The binder, a nanobody, covered a patch of loops and short stretches of strand on a polymer-forming cytoskeletal protein from Archaeoglobaceae. This surface mixed aromatic and aliphatic side chains with acidic and basic ones. All structures and binding effects described here were computed, and none was measured.

Target sequence: MKKYRLSRDRKTLIVAKDSIVDKHLRFEGSILAGIMATFWGNVEAKEVRLAGRNFVGGDIICKRAIVGPKTEFGRIVASGNVVIFPKCKGRYVQADSVIIKEGCVIGAVRANRIIIDGLAKIGQLEGGKIIASREL

Starting nanobody sequence: EVQLVESGGGVVQPGGSLRLSCAASGFSVSKHDMAWYRQAAGIERELIAAIAYTGRITYVDSVKGRFTISRDNSENTMYLQMNSLRAEDTGLYYCATRINIGPFITRAYWGQGTLVTVSS

Modelled complex:
């Protein structure tokens, strides 16, 4: 099975489900990772979309990220917006704006705007505006 | 100072077993991602097994079902139990970790390696 596929417009690199990528991955465009794809290096792109149940041991370096549910990550460093779906675990998120869904466990979050949609465990919060629908 | 010291390599016949150890100092194995890499002569190091700080374990297909990665937090040591060894498992085995050393700076640390030779 092919690990990588390039979209027809060449703007999206698709990483197949269940793939193991042990090297740094950099793409000028979007990276879309299928379910259970595992990355042991850095992932760098304009946009990073993880479908869910992924692991990223290195840094995610991007403008925008969508982190699918039950994903485990190290550090996300984004210049724009990050959305973290339910039940993710990570060490650190830095972004302009971040939305964190139910059940996430994150060591630290630094952003200008932080929205916590549901119950989450966050060790450290640094932000200009923090909006929580439930207990912090 | 961060240090990783591998041990347990040796010469073994096909079908045999070895247990590799990676003794760590300068950091806690329970709080960092840890991995085993293998380097055969003339090729790049390849990831073979890893354990995330969360406890999630990853194996490459060529070792799945034969190798078991684990860690012992009280001994600050990671292990690789290698069963059903094959000639293609011959190589230099390294343990590795990644440690944040500053804002946006992550450094990889490697041991010196331990040699595993699988031959008749």
């Amino acid at each position: 099975m092919k690990k990588y596929r390039l979209s027809r417009d060449r703007k999206t690199l698709i990483v197949a489900k269940d793939s193991i990528v042990d090297k740094h991955l950099r793409f000028e465009g979007s990276i879309l990772a299928g379910i259970m794809a595992t990355f042991w290096g850095n992932v760098e792109a304009k946009e990073v979309r993880l479908a869910g149940r992924n692991f990223v041991g290195g840094d995610i370096i991007c403008k925008r990220a969508i982190v699918g549910p039950k994903t485990e990550f190290g550090r996300i460093v984004a210049s724009g917006n990050v959305v973290i779906f339910p039940k993710c675990k990570g060490r650190y998120v830095q972004a302009d704006s971040v939305i964190i869904k139910e059940g996430c466990v994150i060591g630290a979050v630094r952003a200008n705007r932080i929205i916590i949609d549901g119950l989450a465990k966050i060790g450290q919060l640094e932000g200009g505006k923090i909006i929580a629908s439930r207990e912090l | 100072e961060v240090q990783l010291v591998e041990s347990g390599g040796g010469v073994v016949q096909p079908g045999g077993s070895l247990r590799l150890s990676c003794a760590a100092s300068g950091f806690s194995v329970s709080k960092h991602d840890m991995a085993w890499y293998r380097q055969a002569a003339g090729i790049e190091r390849e990831l073979i097994a890893a354990i995330a700080y969360t406890g999630r374990i990853t194996y490459v297909d060529s070792v799945k079902g034969r190798f078991t990665i684990s860690r012992d937090n009280s001994e600050n040591t990671m292990y690789l139990q290698m069963n059903s060894l094959r000639a293609e498992d011959t190589g230099l085995y390294y343990c590795a970790t990644r440690i944040n050393i500053g804002p946006f700076i992550t450094r990889a640390y490697w041991g010196q390696g331990t040699l595993v030779t699988v031959s008749s």

Numbering is sequential along each chain rather than by an antibody scheme, and residues belong to the binder unless assigned to the target. At the start, D33 in CDR1, framework L47, A50 and T58 in CDR2, and R98 in CDR3 surrounded target W40. Other CDR2 residues met target F55, E72 and R91, while CDR3 extended to target R75, V77 and Q94. Each mutant was compared with its parent sequence, the best design up to that point.

The mutant combining R56Q, Y59V, N100V and I105V had weaker predicted binding. R56 had hydrogen-bonded to the backbone of target R53 and N54 and lain against target F55 and E72, while N100 had rested on target R75. Y59 and I105 had only grazed the target. The mutant could not be placed reliably, and no single substitution could be blamed.

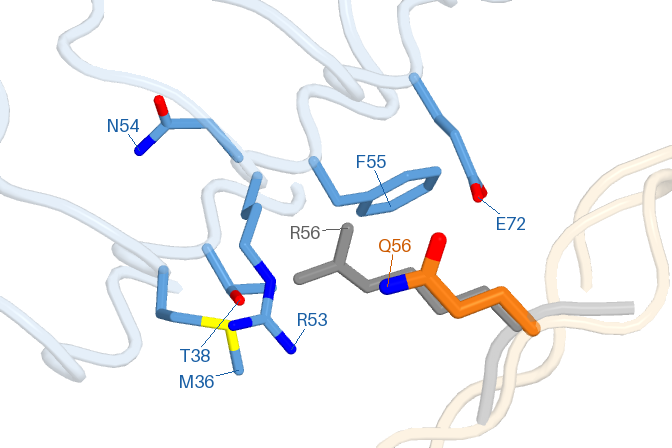
R56Q is overlaid on the parent pose near target R53, N54, F55 and E72, with the old side chain gray, the new one orange and target residues blue. Each close-up shows one of several predicted models, with close polar atoms joined by dashes; the text counts only contacts that most of the models share.

With K31D and D33H in CDR1, predicted affinity decreased. The backbone of K31 had formed a hydrogen bond with target R91, and D33 had sat against target W40. Both substitutions altered charge at the interface, but without a dependable model of the complex their effects remained unexplained.

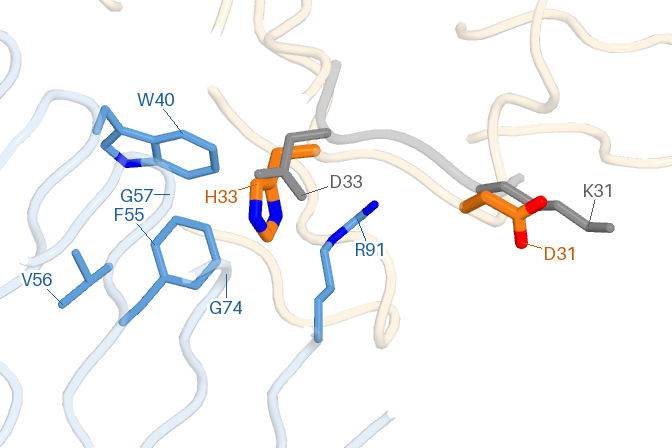
D33H and K31D are shown with target W40, F55, G57 and R91.

R56V alone made the nanobody less likely to bind, by the model. No trustworthy pose emerged, but valine cannot form the side-chain hydrogen bonds that arginine had made to the target backbone. It was probably also too short to compensate by packing against target F55.

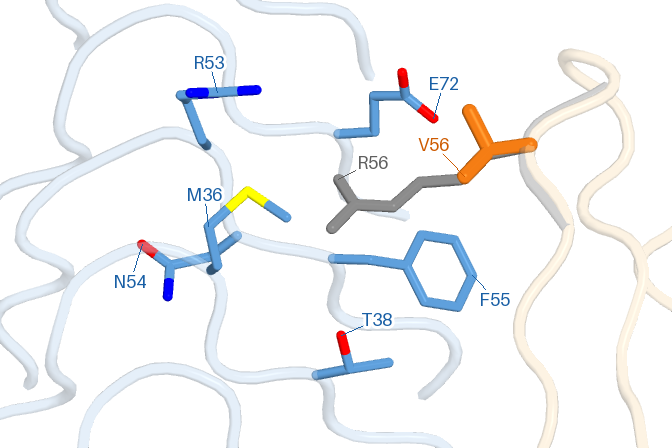
R56V is superimposed on the parent pose beside target R53, N54, F55 and E72.

Predicted binding was much weaker after R98H and N100Y in CDR3. R98 had hydrogen-bonded to the backbone of target W40 and packed against target W40 and G57, and N100 had contacted target R75. The shorter histidine may have failed to reach that backbone, although the mutant's placement was uncertain and the bulky tyrosine could have contributed.

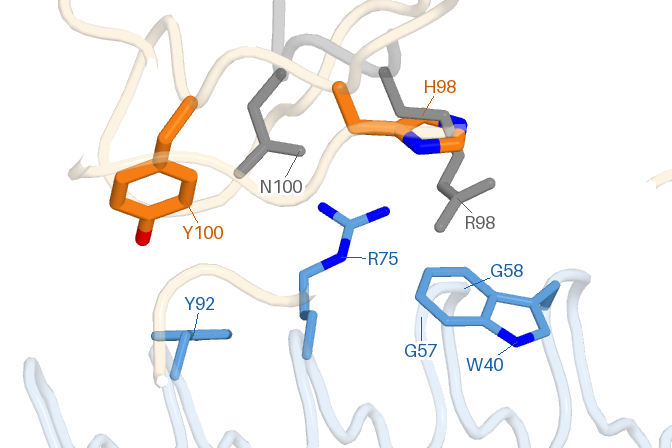
R98H and N100Y appear with target W40, G57 and R75.

The single substitution Y53F lowered predicted affinity. Y53 had lain along target R91 and hydrogen-bonded to the backbone of target F73 and R91. Phenylalanine keeps the ring but lacks the hydroxyl, so loss of those bonds was the likely cause, though the model gave no firm pose to confirm it.

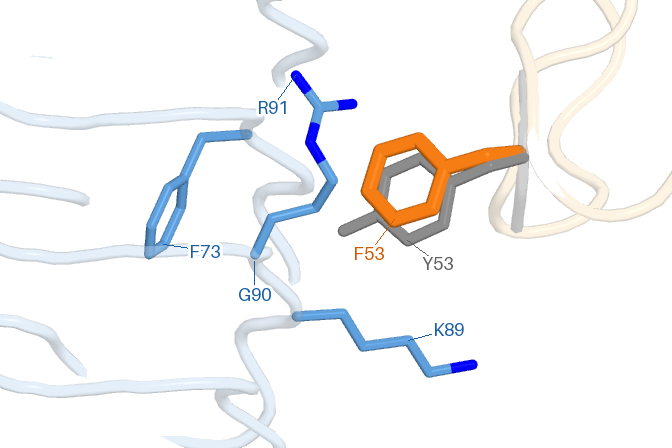
Y53F is shown beside target F73, G90 and R91.

For H32W with F104L, predicted binding was stronger. H32 had only brushed target R91, whereas tryptophan packed against it, as a broad aromatic ring often does with arginine. L104 kept the contact with target V77 but not that with target Q94, and R98 lost its packing on target W40 and G57. The new tryptophan contact may have outweighed these losses, but neither substitution was tested alone. Both entered the parent sequence.

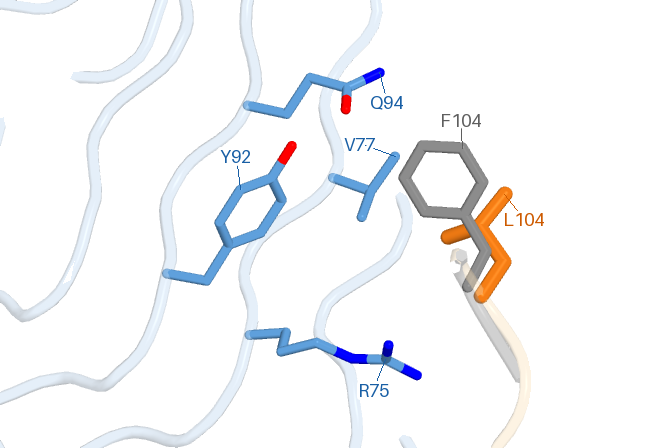
F104L is shown with target R75, V77, Y92 and Q94.

T54P together with Y59K sharply decreased predicted affinity. T54 had touched and hydrogen-bonded to target E72, while Y59 had scarcely reached target I20. Proline removes the hydroxyl and constrains the backbone, either of which could have disturbed CDR2. The complex was not modelled with confidence, and a role for the lysine remained possible.

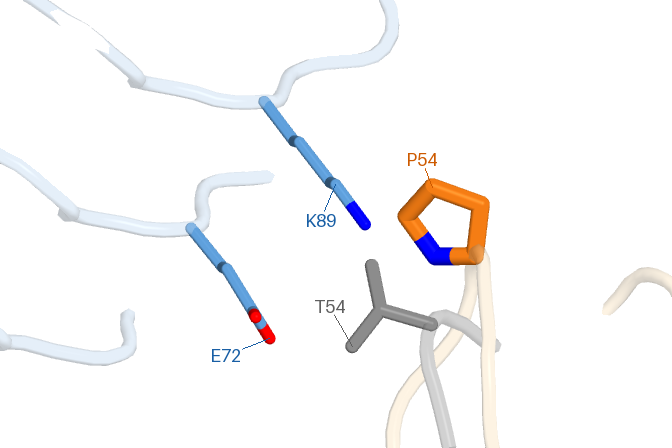
T54P is laid onto the parent pose near target E72 and K89.

The W32E and I51E mutant was about as likely to bind as its parent, by the model. E32 replaced packing on target R91 with a salt bridge, suggesting that this arginine could accept either an aromatic or an acidic partner. Position 51 stayed at the fringe of target W40, and T58 lost its contact with that ring. Neither substitution was kept.

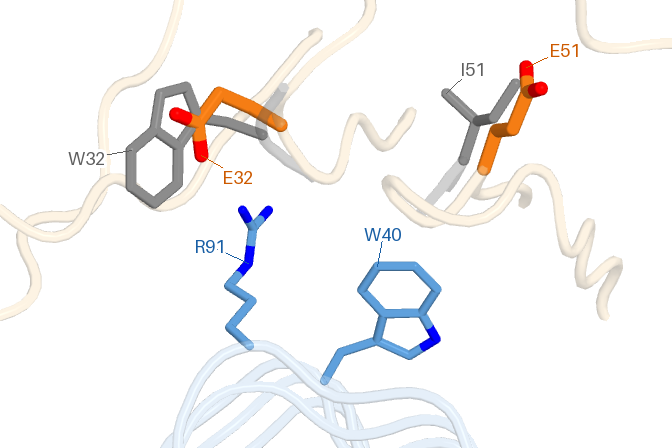
W32E and I51E appear with target W40 and R91.

N100R on its own gave much weaker predicted binding. The arginine still packed against target R75 and gained a salt bridge to target D59, but it also put positive charge next to target R75. Elsewhere, T58 came away from target W40, L104 left target V77, and the G102 backbone lost its hydrogen bond to target R75. In this background, repulsion and the lost contacts apparently cost more than the salt bridge returned.

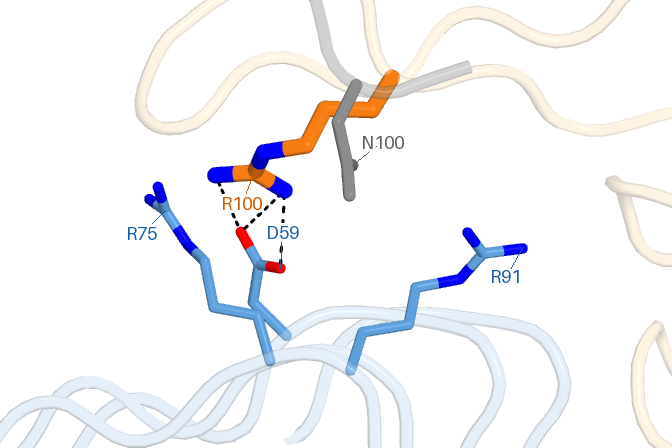
N100R is shown among target D59, R75 and R91.

A large drop in predicted affinity followed D33I, Y53D, T54N and R56K. The original residues had contacted target W40, F55, E72 and R91, with Y53, T54 and R56 all supplying hydrogen bonds. Changing so much of CDR2 at once plausibly disrupted this network, but no reliable structure was available to apportion the effect.

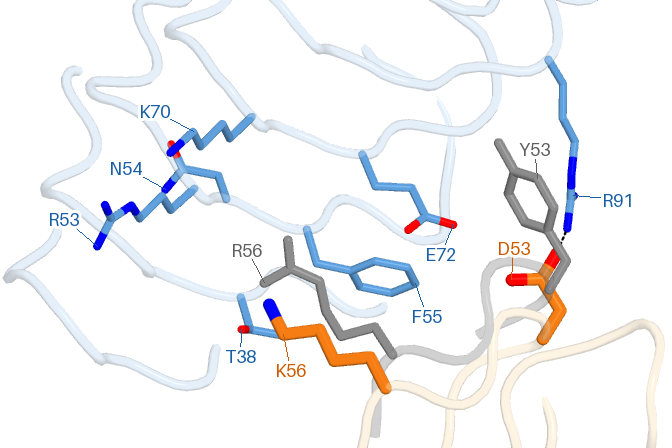
R56K and Y53D are shown with target R53, N54, F55, E72 and R91.

The combination of D33H, R56F, N100R and L104F increased predicted affinity. F56 gave up the arginine's hydrogen bonds and packed against target T38, W40 and F55, a largely aromatic patch suited to a phenyl ring. H33 stayed on target W40, and the restored F104 contacted target I61 and V77. R100 again bridged to target D59, close to the positive charges of target R75 and R91.

Further contacts shifted. Framework Y37 gained a hydrogen bond to target D22, R98 bonded to that residue's backbone, and A52 reached target W40. K31 and W32 lost their contacts with target R91, as did L47 with target W40. D33H and N100R had both appeared in poorer mutants, so their effects probably depended on context or were offset by the accompanying substitutions. All four were carried forward.

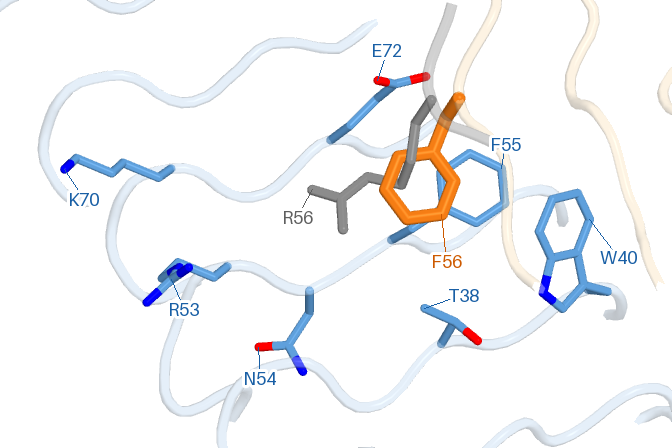
R56F is shown with target T38, W40, F55 and E72.

With A50V, the nanobody was far less likely to bind, by the model. A50 had sat directly against target W40. Although the mutant's pose was unresolved, the result suggested that there was no room for valine's additional methyl groups beside the indole ring.

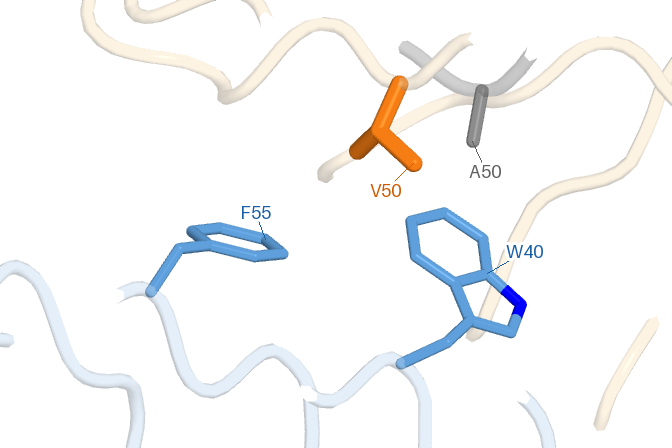
A50V appears next to target W40 and F55.

Y53A and F56M together greatly weakened predicted binding. Y53 made only marginal contact with target R91 in this parent, whereas F56 lay on target T38, W40 and F55. Exchanging that flat ring for flexible methionine was a plausible cause, but the binding geometry was uncertain, and removing the tyrosine ring could also have mattered.

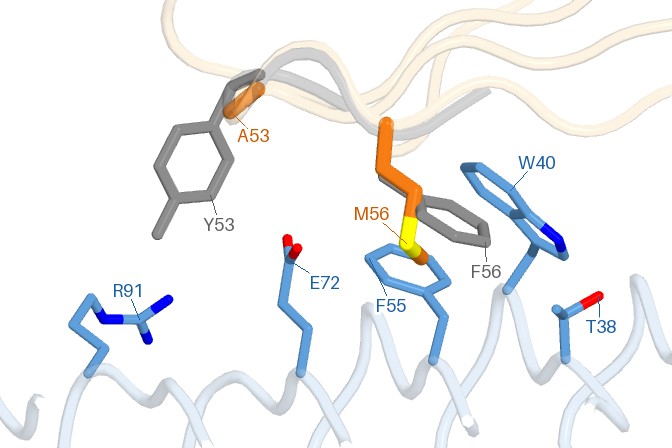
F56M and Y53A are overlaid on the parent pose with target T38, W40, F55 and R91.

Predicted affinity rose with P103R, which joined the parent sequence. Both proline and arginine hydrogen-bonded to target R75 through their backbone, so the contacts did not explain the gain.

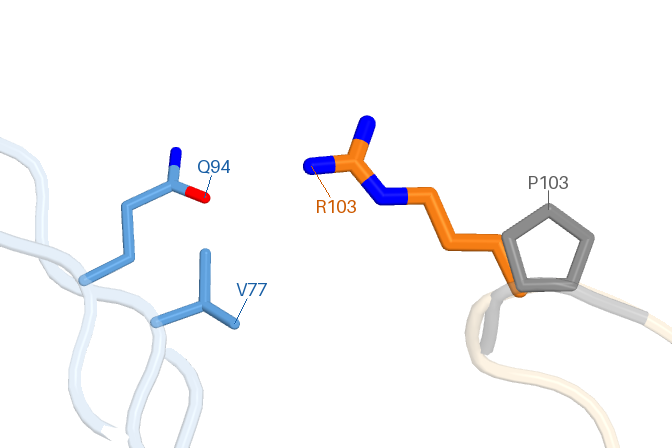
P103R is shown with target V77 and Q94.

The mutant carrying I51L and R98Y showed far weaker predicted binding. I51 had hardly contacted target W40, but R98 had linked the backbones of target D22 and W40 through hydrogen bonds. A tyrosine hydroxyl probably could not replace the several donors of a guanidinium group. This remained an inference, since the substitutions came together and yielded no convincing pose.

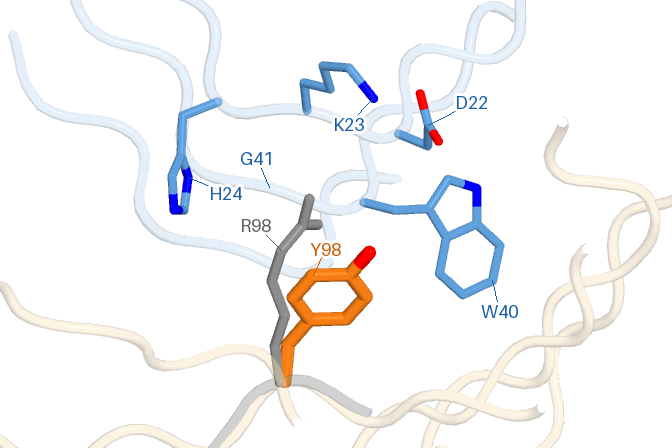
R98Y is superimposed on the parent pose near target D22, H24 and W40.

A52S decreased predicted affinity. Serine packed against target W40 and F55 just as alanine had, so no lost contact accounted for the result. Placing a hydroxyl against these rings may have carried a desolvation cost.

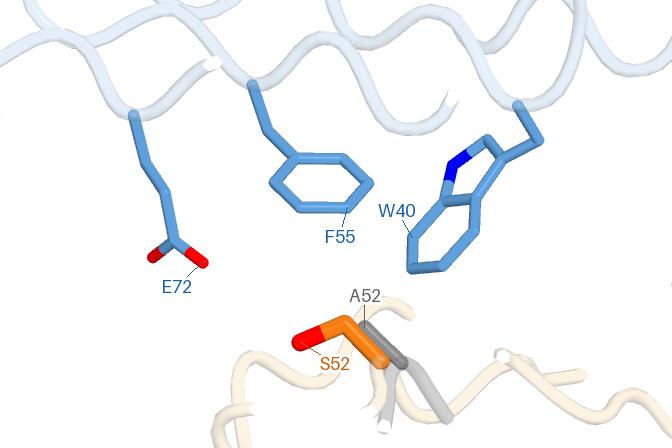
A52S is shown beside target W40, F55 and E72.

H33N with T54S made binding more likely, by the model. Histidine had packed against target W40 and G57, while asparagine kept the former contact and hydrogen-bonded to the backbone of target G57. S54 retained the hydrogen bond to target E72 without threonine's packing. T58 lost contact with target I20, and the F104 backbone lost a bond to target N42. The new bond from N33 may have helped, but its contribution was not isolated. Both substitutions were retained.

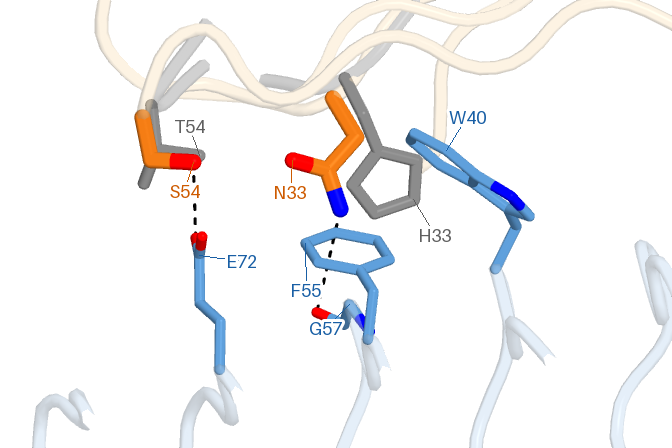
H33N and T54S appear with target W40, F55, G57 and E72.

In this new background, Y53F left predicted binding essentially unchanged. Either ring packed against target R91, although the mutant lost the bond between N33 and target G57. The tyrosine no longer made its original hydrogen bonds to the target backbone, which probably explained why its hydroxyl had become dispensable. The parent sequence kept Y53.

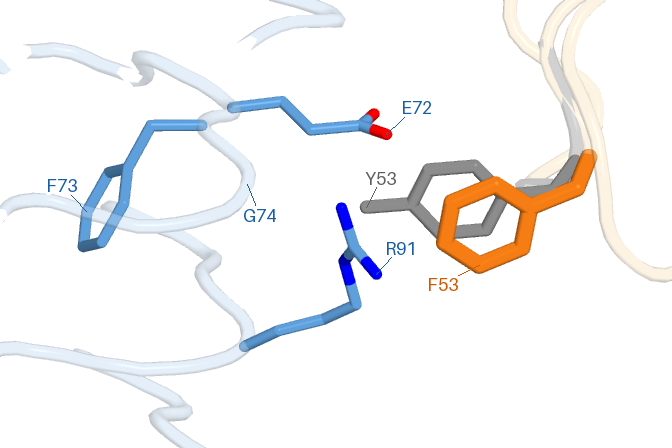
Y53F is shown with target E72, F73, G74 and R91.

The best design of the series was therefore the H33N and T54S mutant, which differed from the start by H32W, D33N, T54S, R56F, N100R and P103R. Its predicted binding was much stronger than that of the starting nanobody, and its interface was modelled with confidence.

Final nanobody sequence: EVQLVESGGGVVQPGGSLRLSCAASGFSVSKWNMAWYRQAAGIERELIAAIAYSGFITYVDSVKGRFTISRDNSENTMYLQMNSLRAEDTGLYYCATRIRIGRFITRAYWGQGTLVTVSS

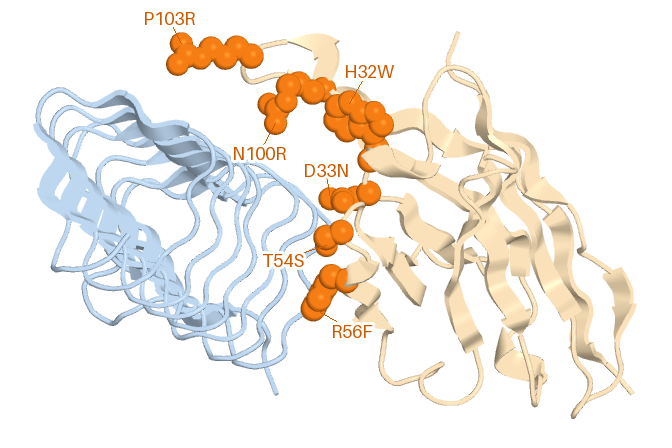
The final complex is shown with the target pale blue, the binder pale orange and the side chains that differ from the start as orange spheres.

Overall, the predictions favored a binder that enclosed target W40 and F55, with small alanines at positions 50 and 52, an aromatic ring at 56, and N33 and T58 alongside. Polar contacts surrounded this core: arginine at 98 reached the backbone of target D22 and W40, Y37 bonded to target D22, N33 to the backbone of target G57, and a small hydroxyl side chain at 54 to target E72. Aromatic rings completed the interface, at 53 against target R91 and at 104 against target I61 and V77.

The predictions disfavored added bulk at 50, a hydroxyl at 52 and valine at 56. Replacing R98 or placing proline at 54 also fared poorly, though only tested alongside other substitutions. The hydroxyl at 53 appeared worth keeping wherever it reached the target backbone. Arginine at 100 called for caution, because its partner, target D59, lay near target R75 and R91, and the model accepted it only together with other changes.